The target is an RNA pyrophosphohydrolase from Pseudomonadota, and the starting design is a 74-residue minibinder for which no reliable position on the target is found. All structures and outcomes here are predictions, so experiments could tell a different story.

Target sequence: MTDAADLPYRRNVGAMLFNAQGRILIGRRTDQPGAGGPLDGGVWQCPQGGIDADEDPEEAVLRELREEIGTDRAVIMGARPDWLTYDLPAALIGRALGGRYRGQTQKWFALRFTGQDSDIRLDDQQPPEFDAWQWIDLPSLPERNVGFKRDIYRTLVRDFARFSQPA

Starting design: MILLARRDYDNGSSTELYREDGKYIVRIDGEDYPLTAESDDDLHVEYVADGEISAEDIKAVARDLLAQAAEEAQ

Each round edits the binder and compares the variant with the parent, the best design up to that point.

## Round 1: positions 11, 57 and 60

The combination of p.Asn11Asp, p.Asp57Tyr and p.Ala60Gly is likely a setback. It adds a negative charge to a binder loop, while the helix gains an aromatic ring in place of an acid and loses a methyl group. Neither parent nor variant docks convincingly, so contacts cannot explain the difference. The starting design remains the parent.

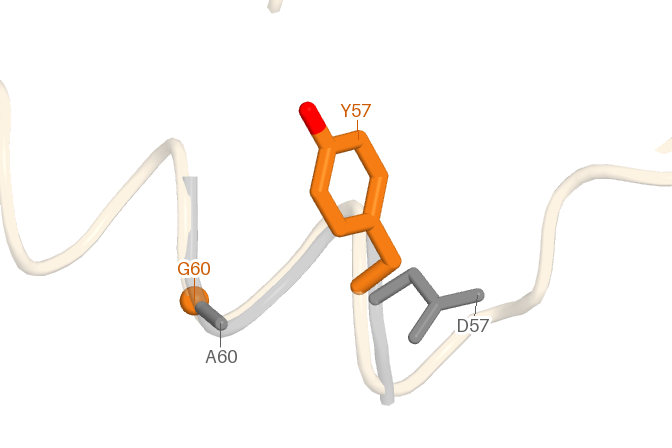
Binder edits p.Asp57Tyr and p.Ala60Gly, with the old binder laid onto the new pose, old side chains in gray and new ones in orange; target residues, blue in close-ups, are too distant to appear. In every panel, a dashed line is a polar contact in that particular model; the text counts only contacts that most of the models share.

## Round 2: positions 47, 49, 53 and 57

With p.Tyr47Asp, p.Ala49Trp, p.Ile53Val and p.Asp57Lys in place, the target is predicted to be engaged less well than by the parent. Three edits reshape the loop preceding the binder's helix, and the fourth reverses a charge on the helix. The placement stays uncertain, no single edit can be blamed, and all are dropped.

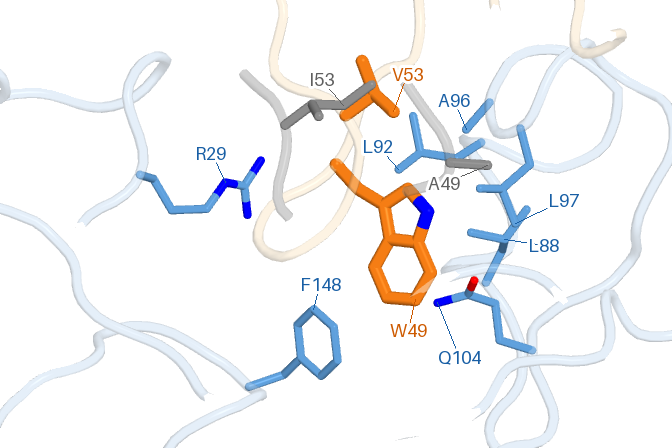
Edits p.Ala49Trp and p.Ile53Val, with the old binder laid onto the new pose, near target Arg29, Leu92, Leu97 and Phe148.

## Round 3: position 52

With p.Glu52Lys, the binder is expected to hold the target less firmly. This loop position turns from negative to positive, and the binder still has no dependable pose from which to read a cause. The parent keeps Glu52.

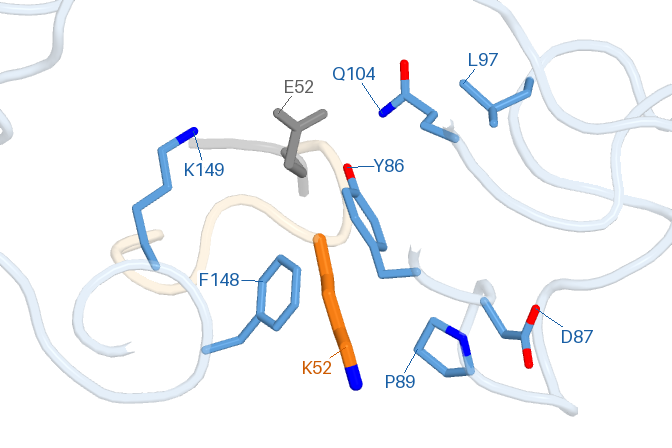
Edit p.Glu52Lys, with target Tyr86, Gln104, Phe148 and Lys149.

## Round 4: position 52

The edit p.Glu52Asp leaves the binder's predicted hold on the target tighter than the parent's. A defined pose now appears. Binder Asp52 hydrogen-bonds to Tyr86 and Gln104 on the target's strands, forms a salt bridge with target Lys149, and rests against both Tyr86 and Lys149.

Aspartate has glutamate's charge but is one methylene shorter, so the site seems to need a carboxylate held close to the backbone. The nearby target lysine would also disfavor a positive charge, consistent with round 3. This variant becomes the parent.

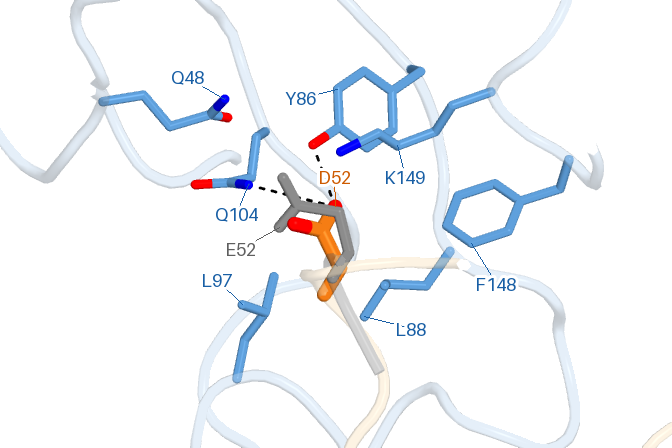
Edit p.Glu52Asp, with target Tyr86, Gln104 and Lys149.

## Round 5: positions 50, 52 and 53

All told, the variant with p.Asp50Val, p.Asp52His and p.Ile53Asp is predicted to bind the target far more weakly. In the parent, binder Asp50 lies against target Phe148 and Lys149, and binder Asp52 makes its polar network. Binder Ile53 nestles against target Leu92 and Phe148, with a backbone hydrogen bond to Gln32.

The variant loses its defined pose. Removing two acids beside a lysine and putting a charge against a hydrophobic patch could each be costly, but their shares cannot be separated. None is kept.

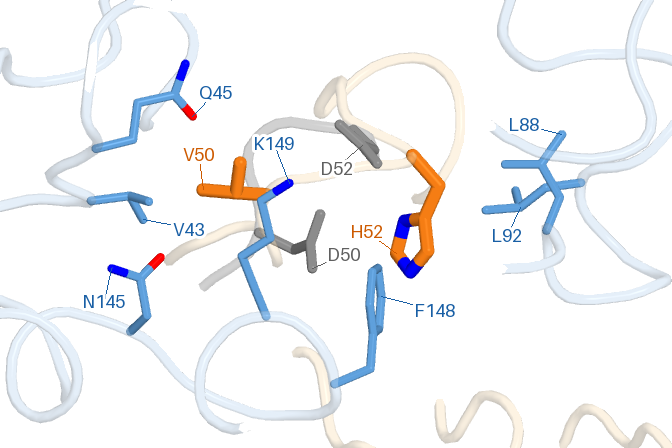
Edits p.Asp52His and p.Asp50Val, with target Leu92, Phe148 and Lys149.

## Round 6: position 46

The edit p.Glu46Arg is likely a step backward. Glu46, in the binder's loop, only grazes target Pro33. Arginine also brushes target Ala35 and Gly36, but forms no salt bridge or hydrogen bond with the target. These faint contacts do not account for the loss, and Glu46 stays.

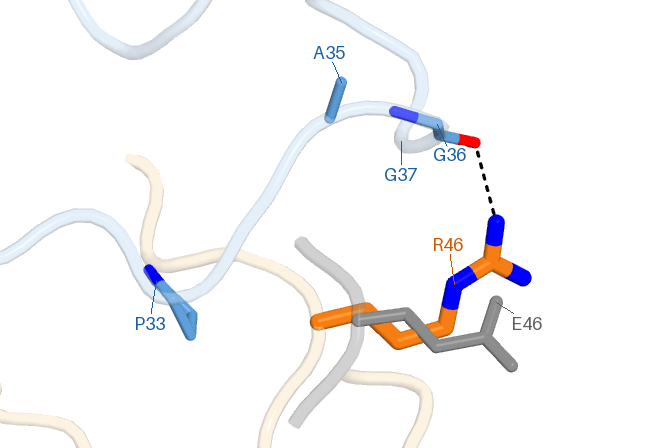
Edit p.Glu46Arg, with target Pro33, Ala35 and Gly36.

## Round 7: positions 46 and 48

With p.Glu46Trp and p.Val48His in place, modelled engagement of the target is poorer than with the parent. Both original loop residues skim target Pro33, and binder Val48 also lies lightly against target Gln32 and Val43. With the two rings introduced, the binder can no longer be placed reliably. Crowding is a possible cause, though neither edit is tested alone. The parent is unchanged.

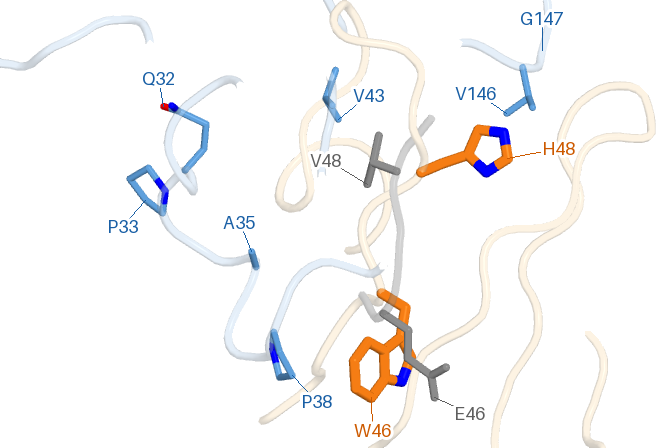
Edits p.Val48His and p.Glu46Trp, with target Gln32, Pro33, Pro38 and Val43.

## Round 8: positions 46, 54 and 60

With p.Glu46Asp, p.Ser54Pro and p.Ala60Glu, the binder is predicted to hold the target much less firmly. The original residues make only glancing contact with target Pro33, Gln32 and Arg95, respectively, yet the variant has no settled pose. Proline might distort the loop just before the binder's helix, or glutamate might be too large at position 60. The contacts do not decide the matter, and the edits are discarded.

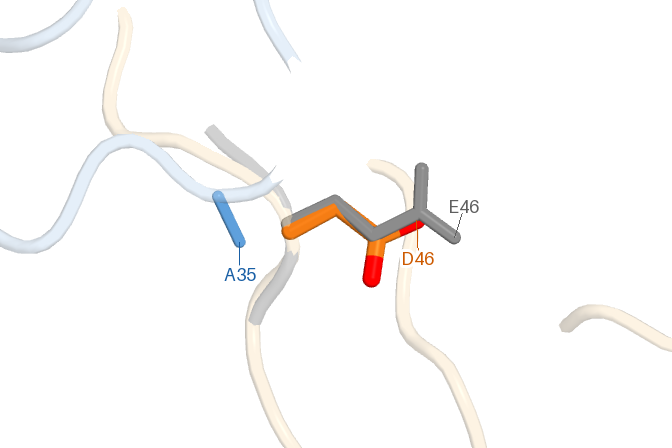
Edit p.Glu46Asp near target Ala35, with the variant laid onto the earlier design's pose.

## Round 9: position 48

The edit p.Val48Ile leaves the computed hold about where the parent has it. In place of valine's light contacts, binder Ile48 sits against target Pro33 and shares a backbone-to-backbone hydrogen bond with it. Neighboring binder Tyr47 gains contact with target Gly34. The position appears to accept either branched aliphatic residue, and the added contacts bring no clear benefit. Val48 is retained.

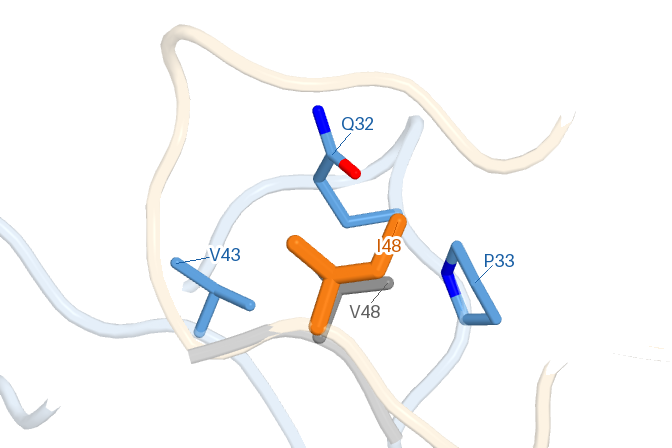
Edit p.Val48Ile, with target Gln32, Pro33 and Val43.

## Round 10: positions 13 and 57

Overall, the variant with p.Ser13Ile and p.Asp57Met is expected to bind far more weakly. In the parent, Ser13 on the binder's second strand touches target Ala90 and hydrogen-bonds to its backbone, while Asp57 on the binder's helix leans on target Ala96. Both become hydrophobic, and the pose is lost. Isoleucine cannot replace serine's hydroxyl bond, but the methionine may matter as much. Neither is carried forward.

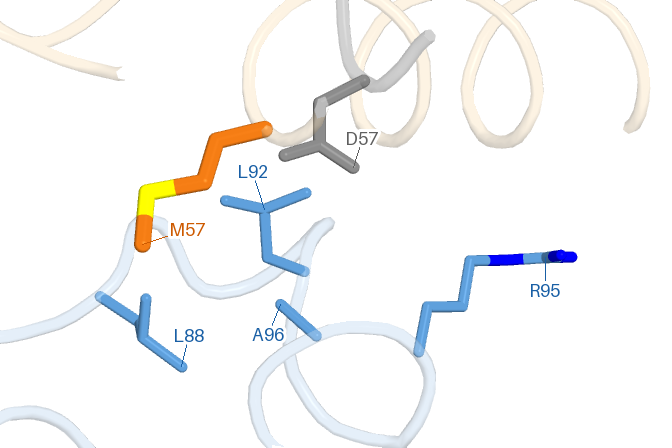
Edit p.Asp57Met, with target Leu92, Arg95 and Ala96.

## Round 11: positions 49 and 60

The pair p.Ala49Leu and p.Ala60Gly is likely an improvement. Binder Ala49 touches target Val146, whereas the longer leucine reaches Pro38 and Leu39, a nonpolar patch on a target loop. On the binder's helix, Gly60 grazes target Arg95 just as alanine does.

The neighbors adjust: binder Tyr47 gains target Gly37 and Pro38, and binder Val48 settles against target Gln32. Binder Ser13, Glu31 and Asp52 lose packing with target Ala90, Gly147 and Tyr86, respectively. The contacts point toward the leucine, although this round cannot separate the two edits. Both enter the parent.

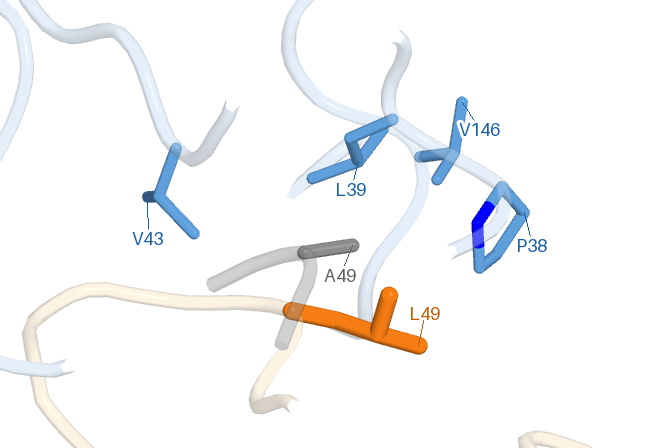
Edit p.Ala49Leu, with target Pro38, Leu39, Val43 and Val146.

## Round 12: position 49

With p.Leu49Ala in place, the target is predicted to be engaged less well than by the parent. The alanine returns to target Val146, and binder Tyr47 follows it there, leaving target Gly37 and Pro38. Binder Val48 loses its packing with target Gln32. Binder Glu31 and Asp52 recover their earlier packing, evidently without compensating.

Because Gly60 is still present, this reversal isolates a benefit of Leu49, probably from covering target Pro38 and Leu39. The leucine stays.

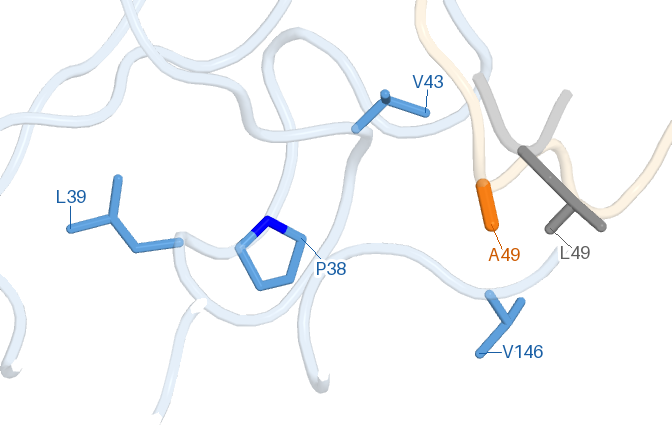
Edit p.Leu49Ala, with target Pro38, Leu39 and Val146.

## Round 13: position 71

With p.Glu71Arg, the modelled binder holds the target about as firmly as before. The position lies near the end of the binder's helix, and neither residue makes lasting contact with the target, which probably explains why a charge reversal matters so little. The edit is not adopted in this round.

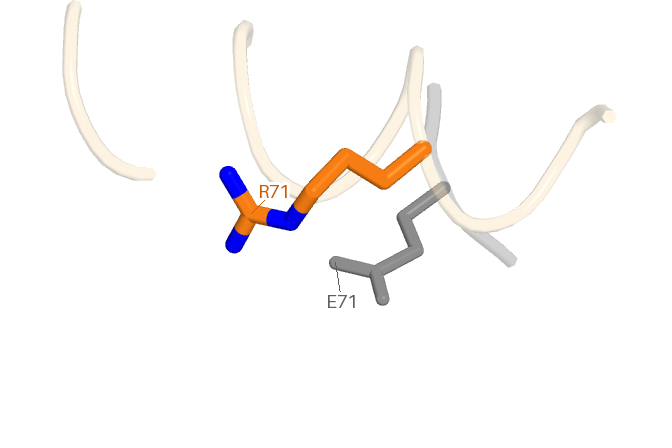
Edit p.Glu71Arg, with no target residue near enough to be drawn.

## Round 14: position 31

The edit p.Glu31Asp tightens the predicted hold relative to the parent. Glu31, on the binder's fourth strand, only brushes target Val146, Gly147 and Arg150. Aspartate forms a salt bridge with that arginine, and binder Asp52 gains packing against target Phe148. As in round 4, the charge is unchanged, suggesting that the shorter side chain positions its carboxylate better. This variant becomes the parent.

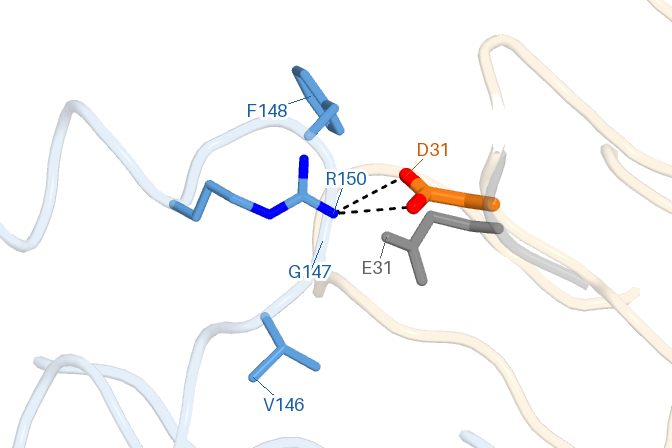
Edit p.Glu31Asp, with target Val146, Gly147, Phe148 and Arg150.

## Round 15: positions 20, 36 and 71

Taken together, p.Glu20Asp, p.Thr36Ser and p.Glu71Arg are predicted to make the binder bind more strongly. The first two trim side chains on the binder's second and fourth strands, and the third repeats the helix edit that was neutral alone. None of these positions keeps contact with the target before or after, so the interface offers no explanation. An effect on the binder's own fold is conceivable. All three are carried forward.

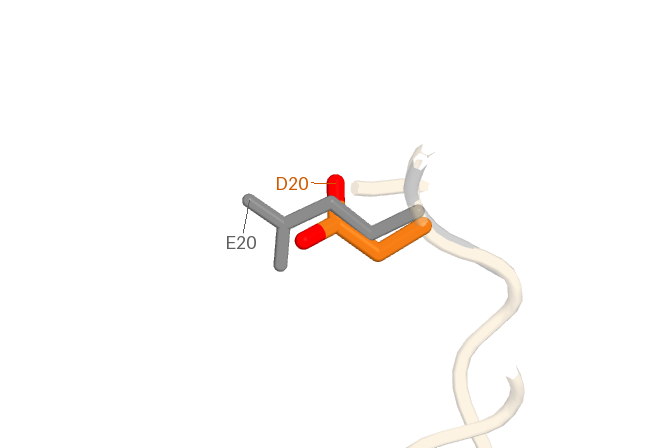
Edit p.Glu20Asp, with no target residue within drawing range.

## Round 16: position 55

The edit p.Ala55Pro is likely a wash. At the start of the binder's helix, where proline is usually well tolerated, both residues lie against target Pro33. Binder Val48 loses its packing with that same target residue, at no evident net cost. The parent keeps Ala55.

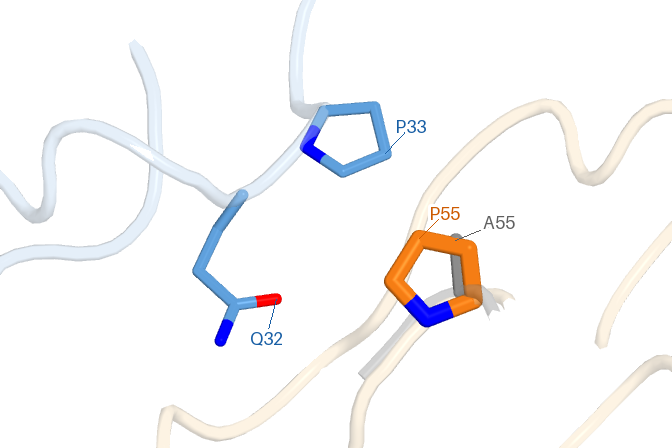
Edit p.Ala55Pro, with target Gln32 and Pro33.

## Round 17: positions 14, 29, 54 and 55

With p.Ser14Thr, p.Asp29Glu, p.Ser54Ala and p.Ala55Pro in place, the target is predicted to be engaged better than by the parent. In a binder loop, Asp29 only skims target Pro89, whereas Glu29 rests on it and hydrogen-bonds to the backbone of target Ala90.

Binder position 14 remains out of steady contact, and position 54 still grazes target Gln32. Binder Pro55 behaves as in round 16, with Val48 again losing its packing against target Pro33. Glutamate's longer reach is a plausible source of the gain, but it is not isolated. All four edits are kept.

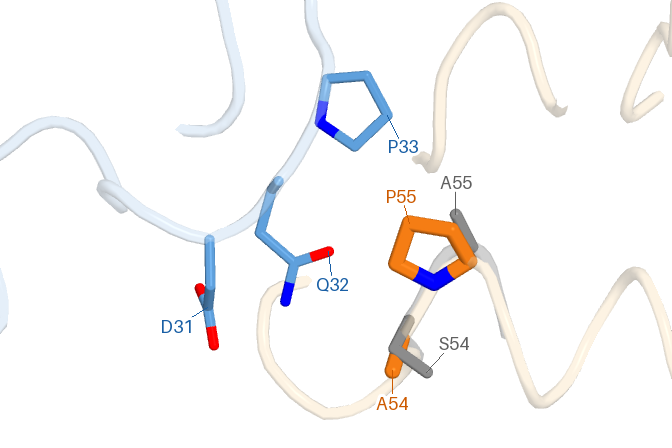
Edits p.Ala55Pro and p.Ser54Ala, with target Asp31, Gln32 and Pro33.

## The resulting design

The round 17 variant is the best overall, with a confidently modelled interface and far better predicted binding than the start. It carries p.Ser14Thr, p.Glu20Asp, p.Asp29Glu, p.Glu31Asp, p.Thr36Ser, p.Ala49Leu, p.Glu52Asp, p.Ser54Ala, p.Ala55Pro, p.Ala60Gly and p.Glu71Arg.

Final design: MILLARRDYDNGSTTELYRDDGKYIVRIEGDDYPLSAESDDDLHVEYVLDGDIAPEDIKGVARDLLAQAAREAQ

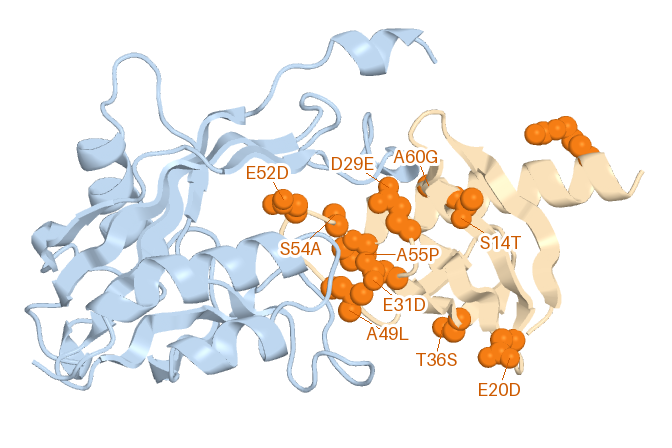
The whole final complex, with the target in pale blue, the binder in pale orange and side chains that differ from the start as orange spheres.

## What the target asks of a binder

The predictions favor an interface centered on the binder's loop from position 47 to 53, mixing short acids with nonpolar side chains. The best-supported choices are Asp52, facing target Tyr86, Gln104 and Lys149; Asp31, paired with target Arg150; and Leu49, covering target Pro38 and Leu39. Each outperforms an alternative in a single-edit comparison.

Other preferences rest mainly on the final model. In the binder's loop, Tyr47 lays its ring along target Gly34, Gly37 and Pro38, and Asp50 adds a salt bridge to target Lys149. Binder Gly51 makes backbone hydrogen bonding with target Arg29 and Gln32, and binder Ile53 covers target Leu92 and Phe148. Binder Tyr9, Thr15, Ile28 and Glu29 meet the target's stretch from Pro89 to Leu92. On the binder's helix, Asp57, Gly60, Val61 and Asp64 surround target Arg95, with Asp64 supplying a salt bridge.

The predictions disfavor glutamate or lysine at binder position 52, glutamate at 31, alanine at 49 and arginine at 46. Swapping the loop's acidic and hydrophobic positions, adding rings at 46 and 48, and making 13 and 57 hydrophobic also fare poorly, though only as combinations. Where an acid faces one of this target's basic residues, the predictions reward getting its length right as well as its charge.